# Mutating a nanobody against the ribosomal processing cysteine protease Prp

The target is Prp from Bacillota: MTRVTIFRQKGRIAGFSADGHTGFAEEGEDIVCSAVSAVTQTAVLGITEVLELPAAVEFDEARLYCMLEKGIAEAAWQKAELILETMAVGLRSIADSYGDYIKIIEREV

The starting binder is this nanobody, numbered sequentially along the chain: QVQLQESGGGLVQAGGSLRLSCAASGSISNIGQMGWYRQAPGKQREFVAISIGKETVDAGSVKGRFTISRDNAKNTVYLQMNSLEPEDTAVYYCNVFANSGDYWGQGTQVTVSA

Structure prediction before any mutation:
Amino acid sequence: MTRVTIFRQKGRIAGFSADGHTGFAEEGEDIVCSAVSAVTQTAVLGITEVLELPAAVEFDEARLYCMLEKGIAEAAWQKAELILETMAVGLRSIADSYGDYIKIIEREV
Amino acid sequence: QVQLQESGGGLVQAGGSLRLSCAASGSISNIGQMGWYRQAPGKQREFVAISIGKETVDAGSVKGRFTISRDNAKNTVYLQMNSLEPEDTAVYYCNVFANSGDYWGQGTQVTVSA
């Protein structure tokens, strides 16, 4: 199971962590793992490459972590929020179909 | 079966400090997150701090006062609690999320007197 942790500051999405393997199928055939990876990695690339915003990012075998850094201007934060909320909606859609393999939780930071 | 053993709780006066420890033992594979949660009487359990790889994330309510750290060689996570306030009074729980499962300790009481 993959745990997705959504981090919020006063209700505004600020980052996330996706930890663990989905365990839906073997590596190379796990469509749930592929879907989660595509949605989360695209969100990170939207923030770091398209918006060019500073974020703490950690990439590992079974972990993707992304947190917006402090000091980002409000207008830029709103764009990053759009990307991250779109990611969250996509992950919830996956979880609705594959709830035994992905769990989404929220943390106020 | 995985066992989590918390220690370091107790009674302390406001402004004081405590250090909590949680040692994980048993068959644990690929620890993803280690962290601390707390539950005050009549309230839901709330997030305090987690360690994720090289990163740490703190709850806004304790930011700047509490520091999480971990010793991967000992599978142990620590919570240094400074500038304690009566509102910090709660049972503190250790959590370990790993490939083998999601594990919780029995909790340790922290009581902060005015």

All structures and effects described here come from a prediction model, not from measurement, and real binding may differ.

## Round 1: Q33Y

Q33Y, in CDR1, makes the nanobody far less likely to bind, by the model. Q33 lies against target D19 and hydrogen-bonds to it, whereas the tyrosine variant has no reliable placement. A rigid ring may be too bulky here. The starting design remains the current lead.

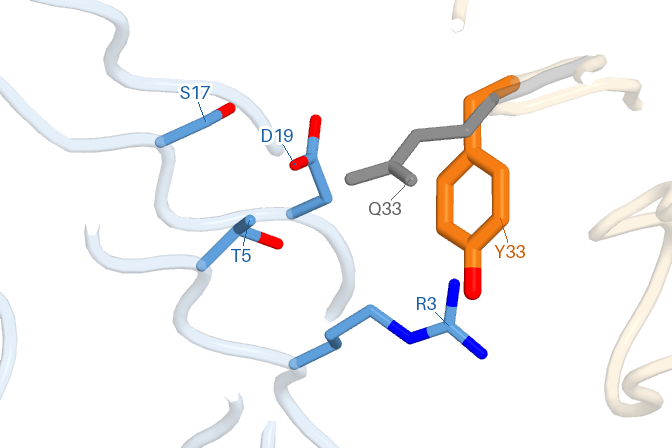
Q33Y overlaid on the earlier pose near target R3, T5, S17 and D19, with the old side chain gray, the new one orange and target residues blue. In every panel, a dashed line is a polar contact in that particular model; the discussion ignores those that don't recur across predictions.

## Round 2: G32D

The predicted effect of G32D, also in CDR1, is neutral. Glycine only grazes target D19 and R63, while aspartate brings a like charge near D19. The nanobody shifts, losing hydrogen bonds to target D19 and R107 but forming others to R3 and R107, which may even things out. The mutation is not kept.

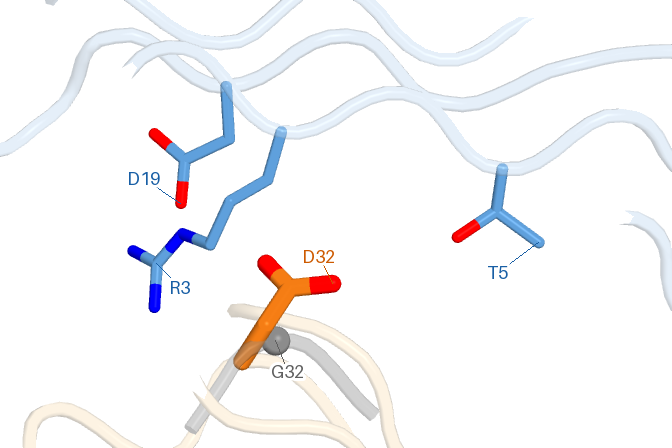
G32D near target R3, T5 and D19, with the old binder overlaid on the new pose.

## Round 3: G32L+D102L

With G32L in CDR1 and D102L in CDR3, the predicted effect is strongly negative. Leucine cannot replace the salt bridge between binder D102 and target R3, and the model finds no dependable pose. Added bulk at binder position 32 could also be responsible.

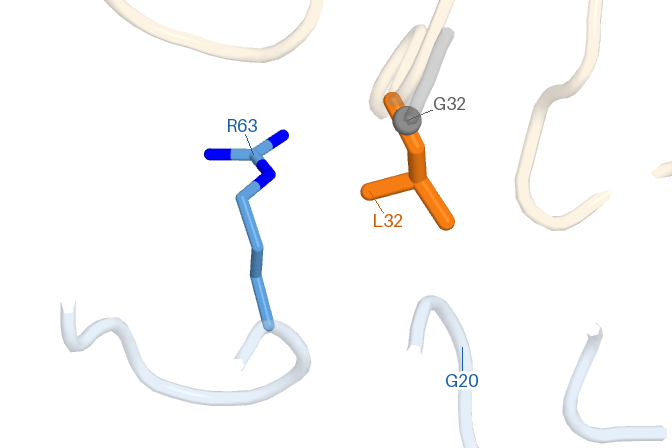
G32L overlaid on the earlier pose near target G20 and R63.

## Round 4: F97Y+D102H

The CDR3 pair F97Y+D102H leaves the design much less likely to bind, by the model. In the current lead, F97 rests against target R3 and D19 while D102 pairs with R3. The variant adds a hydroxyl, removes a negative charge and cannot be placed with confidence. The two effects cannot be separated.

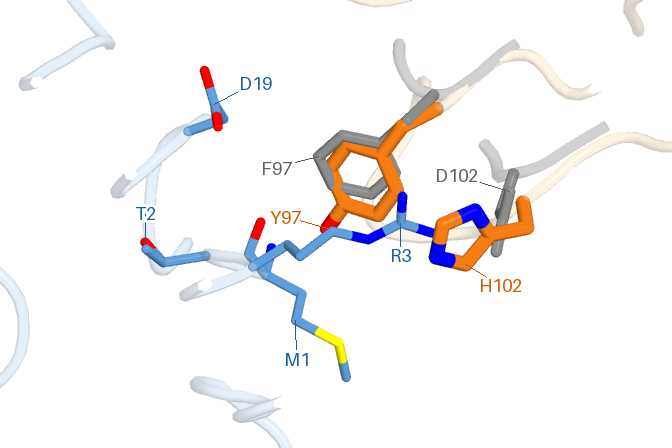
F97Y+D102H overlaid on the earlier pose near target M1, T2, R3 and D19.

## Round 5: N99D

N99D, in CDR3, has a positive predicted effect. Asparagine only brushes target G20 and H21, but aspartate hydrogen-bonds to the H21 backbone. A carboxylate is a good acceptor for a backbone NH, which may explain the gain. This design becomes the current lead.

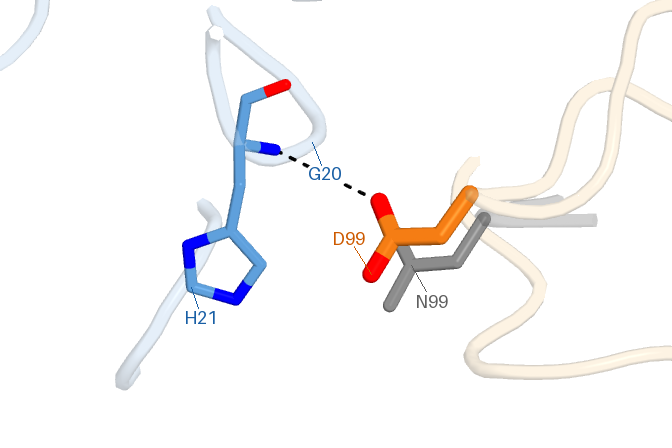
N99D beside target G20 and H21.

## Round 6: I52F+A59G

By the model, the CDR2 pair I52F+A59G is less likely to bind. I52 touches target F7, S17, R63 and Y65, and phenylalanine keeps these except R63. Glycine gives up alanine's faint contact with target E108 and V109. The pose moves and binder Q33 loses its bond to D19, though either mutation could be the cause. N99D alone carries forward.

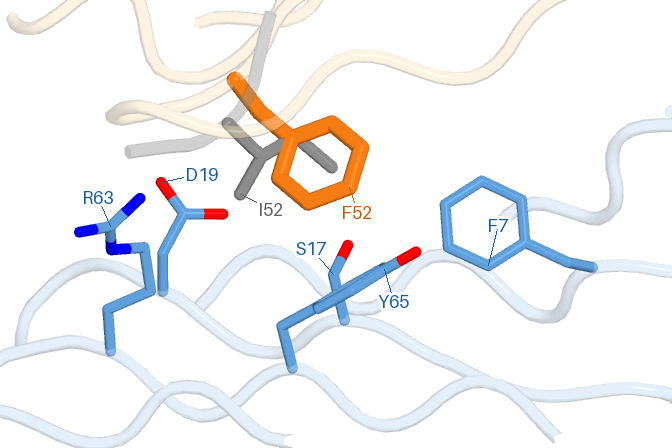
I52F among target F7, S17, D19, R63 and Y65.

## Round 7: N95Q+D99H

Combining N95Q and D99H in CDR3 has a strongly negative predicted effect. Histidine replaces the aspartate that bonds to the target H21 backbone, and glutamine lengthens a side chain that just reaches target R3. The resulting pose is too uncertain to show which matters more.

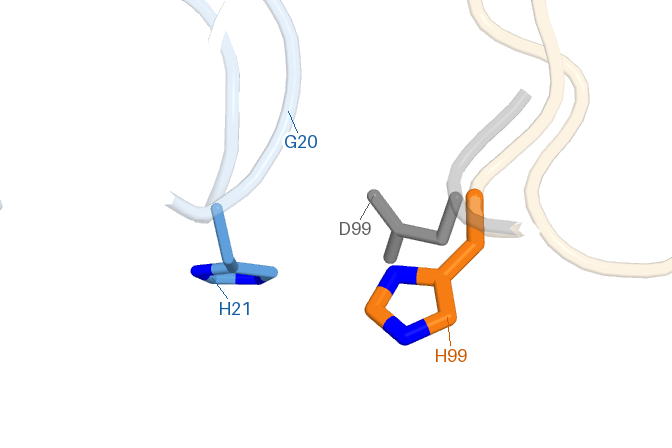
D99H near target G20 and H21.

## Round 8: F97D

F97D, in CDR3, makes binding far less likely, by the model. The ring that lay against target R3 and D19 gives way to an aspartate that forms salt bridges with target R3 and K103 and touches I105. But the nanobody shifts, losing hydrogen bonds from CDR1 to target D19 and R63. The new charge pairs apparently do not make up for this.

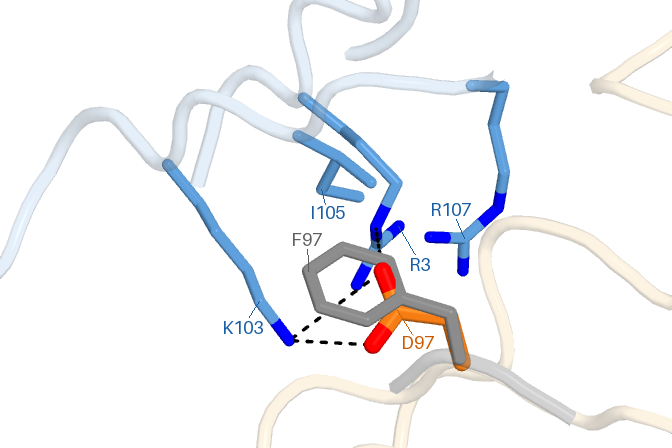
F97D near target R3, K103, I105 and R107, with the old binder overlaid on the new pose.

## Round 9: A59W+D102Q

For A59W in CDR2 with D102Q in CDR3, the predicted effect is large and negative. Tryptophan replaces a small residue skimming target E108 and V109, and neutral glutamine cannot form a salt bridge with target R3. No trustworthy pose emerges, perhaps through crowding, lost charge or both.

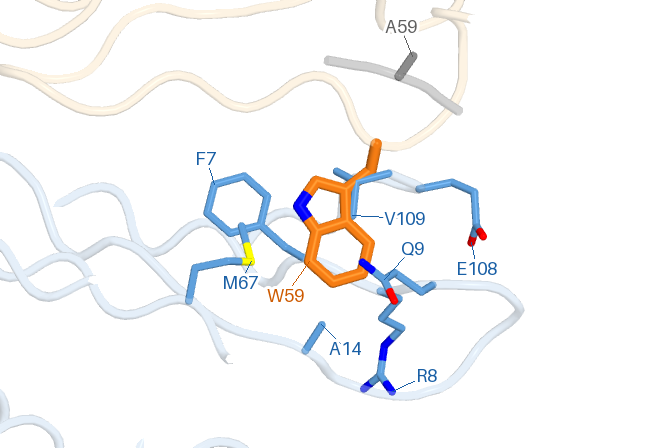
A59W overlaid on the earlier pose near target F7, M67, E108 and V109.

## Round 10: I52V

I52V, in CDR2, leaves the design about as likely to bind, by the model. The shorter valine still meets target R63 and Y65 but no longer reaches F7 or S17, suggesting that those contacts add little from this position. The current lead keeps I52.

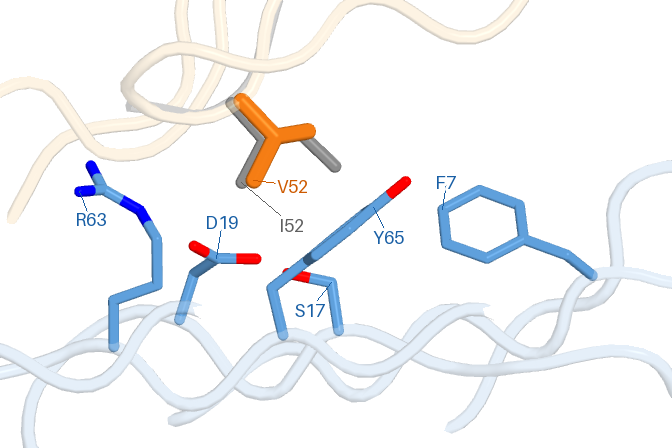
I52V among target F7, S17, D19, R63 and Y65.

## Round 11: N30R+Q33E

The CDR1 pair N30R+Q33E is more likely to bind, by the model. N30 has no lasting contact, whereas arginine forms a salt bridge with target D19 and leans on A62, despite the like charge of nearby target R63. Q33 hydrogen-bonds to target T5 and D19; glutamate instead pairs with R3 and bonds to D19 through the backbone.

Matching both target charges plausibly outweighs the loss of binder G32's bond to R63 and I52's contacts with F7 and S17. Both mutations join N99D in the current lead.

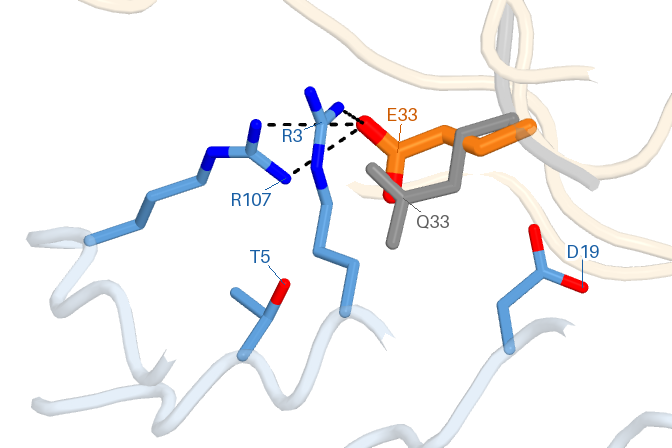
Q33E near target R3, T5, D19 and R107.

## Round 12: G32Q+G53N

Replacing glycines in CDR1 and CDR2 with G32Q+G53N has a strongly negative predicted effect. Both were hardly in contact, but now Q32 presses against target D19 and N53 hydrogen-bonds to target E58 and R63. Meanwhile binder R30 leaves A62, E33 loses its backbone bond to D19, and V57 leaves Y65. The larger side chains may displace their neighbours, so the new contacts come at a price.

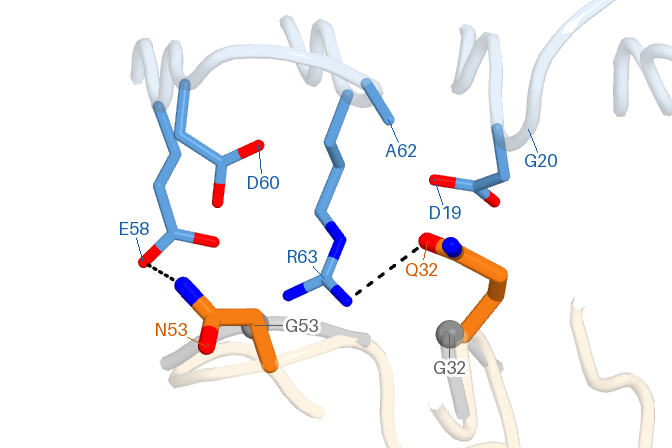
G32Q+G53N near target D19, G20, E58, D60, A62 and R63.

## Round 13: F97D

Applied to the current lead, F97D again makes binding much less likely, by the model. Aspartate trades the ring's contacts with target R3 and D19 for salt bridges to R3, K103 and R107. The pose shifts, and CDR1 loses its contact with target A62 and its backbone bond to D19. In both backgrounds, the ring seems to help hold the nanobody in position.

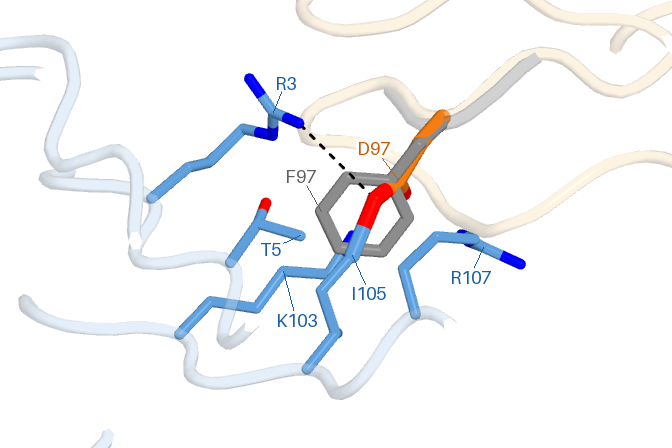
F97D near target R3, T5, K103, I105 and R107, with the old binder overlaid on the new pose.

## Round 14: I52L

The predicted effect of I52L in CDR2 is negligible. Isoleucine now touches target D19 and R63, while leucine touches S17 and Y65. Binder E55 also gains contact with target E58 as K54 loses some. Position 52 appears to accept several aliphatic shapes, and I52 stays.

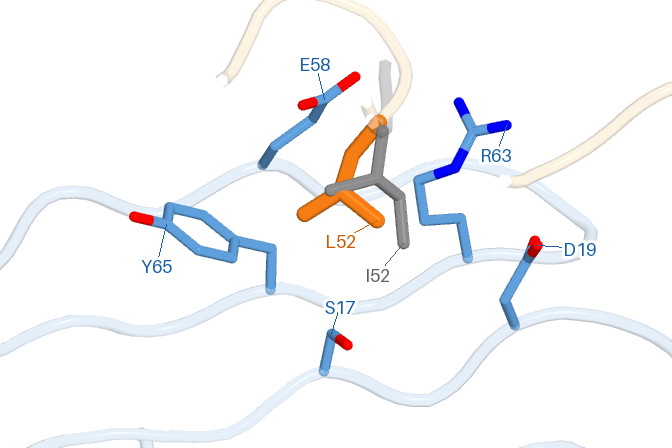
I52L among target S17, D19, E58, R63 and Y65.

## Round 15: R30A

R30A, in CDR1, is far less likely to bind, by the model. Alanine loses the salt bridge with target D19 and the contact with A62, and binder E33 now faces D19's like charge. This isolates R30 as important when E33 is present, possibly because it both grips D19 and offsets that repulsion. R30 is retained.

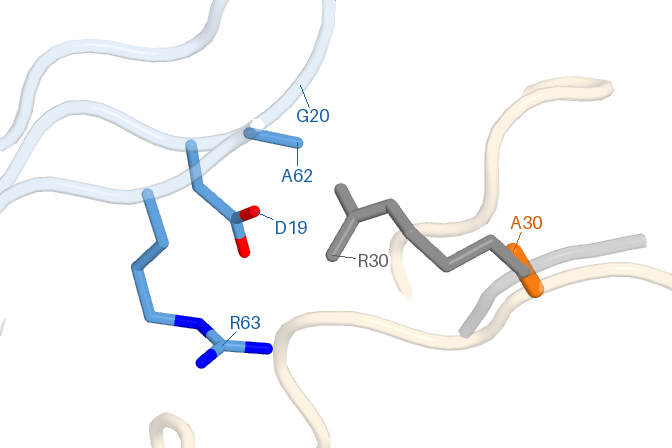
R30A near target D19, G20, A62 and R63.

## Round 16: D58P

D58P, in CDR2, has a positive predicted effect. Aspartate only grazes target E108 and V109, and proline only V109, so contacts do not explain the gain. Proline may stiffen the backbone, or removing a negative charge near E108 may help. The mutation enters the current lead.

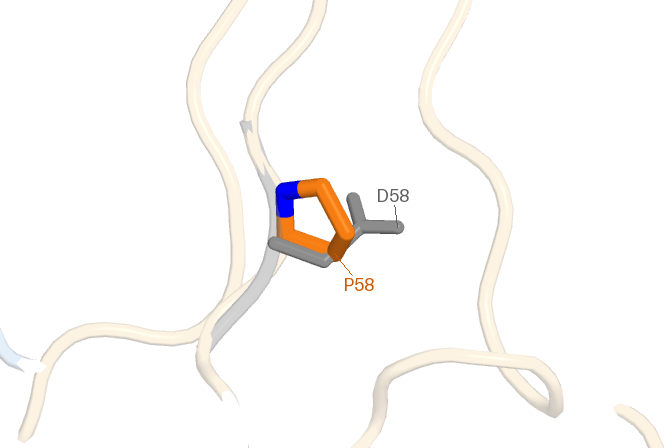
D58P, with no target residue close enough to be drawn.

## Round 17: I52F+P58T

With I52F+P58T in CDR2, binding becomes far less likely, by the model. Phenylalanine gains target F7 and S17, keeps R63 and Y65, and leaves D19. Threonine, like proline, just brushes target V109. Binder G60 loses its backbone hydrogen bond with target E108, which could reflect a looser backbone without proline or displacement by the ring.

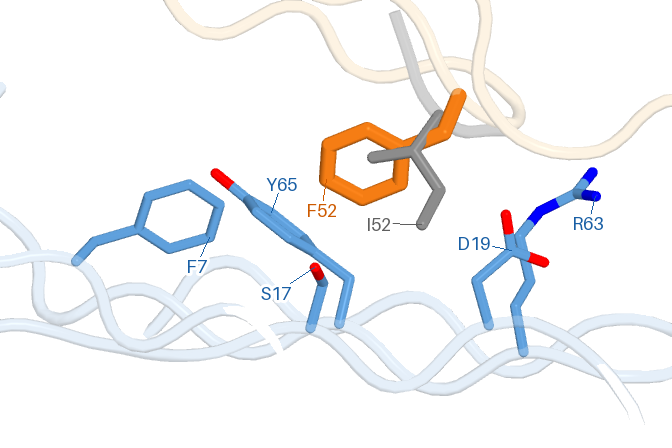
I52F among target F7, S17, D19, R63 and Y65.

## Round 18: V57A+N95Q

V57A in CDR2 with N95Q in CDR3 has a large negative predicted effect. Valine sits against target F7, Y65, M67 and V109, but alanine reaches only F7 and V109. N95 by now hydrogen-bonds to target R3, a bond that glutamine loses. Thinner hydrophobic contact and the missing bond are both plausible causes.

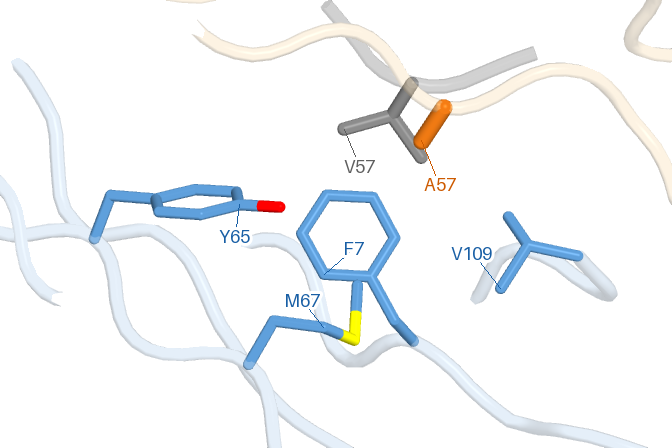
V57A beside target F7, Y65, M67 and V109.

## Round 19: G53A

G53A, in CDR2, makes the design less likely to bind, by the model. Glycine scarcely meets target E58 and R63, while alanine lies against both. As with asparagine here, more contact comes with a poorer prediction, suggesting tight space or a backbone shape that suits glycine. G53 stays.

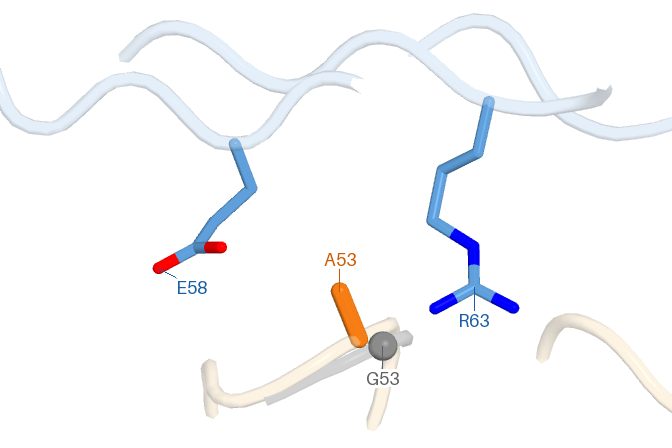
G53A beside target E58 and R63.

## The final design

The best design is the lead from round 16, N30R+Q33E+D58P+N99D. By the model it is far more likely to bind than the starting nanobody, although its interface is predicted with only moderate confidence.

Its sequence is: QVQLQESGGGLVQAGGSLRLSCAASGSISRIGEMGWYRQAPGKQREFVAISIGKETVPAGSVKGRFTISRDNAKNTVYLQMNSLEPEDTAVYYCNVFADSGDYWGQGTQVTVSA

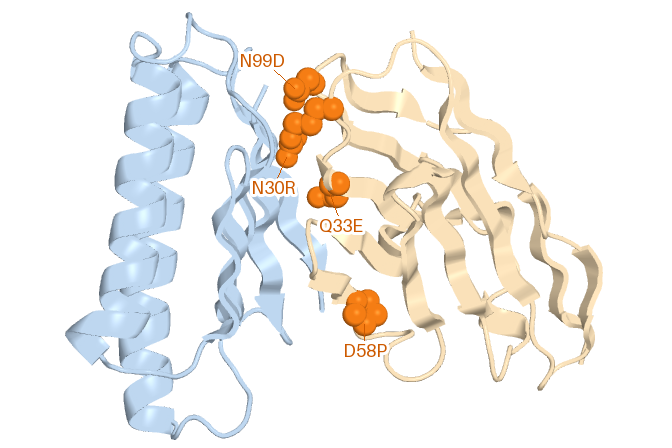
The final complex, with the target pale blue, the binder pale orange and side chains that differ from the start as orange spheres.

## What Prp wants from a binder

The predictions favor complementary charges around target R3 and D19. Binder R30 pairs with D19, while E33 and D102 pair with R3, supported by a hydrogen bond from N95 and the ring of F97. Every replacement of D102 or N95 fares badly, though none is tested alone.

They also favor hydrophobic cover for target F7, Y65, M67 and V109, supplied mainly by binder V57 with help from F47 and I50. Binder position 52 tolerates isoleucine, valine or leucine. Framework Y37 hydrogen-bonds to target R107 but is never varied.

At the edges, the model prefers binder G53, P58 and D99, although D99's bond to target H21 is not evident in the final interface.

The predictions argue against tyrosine at binder position 33, aspartate at 97, and alanine at 53 or, alongside E33, at 30. Larger residues at 32, 52 and 59 are suspect, but fare badly only in pairs. Above all, they discourage new contacts that cost the nanobody its hold around target D19.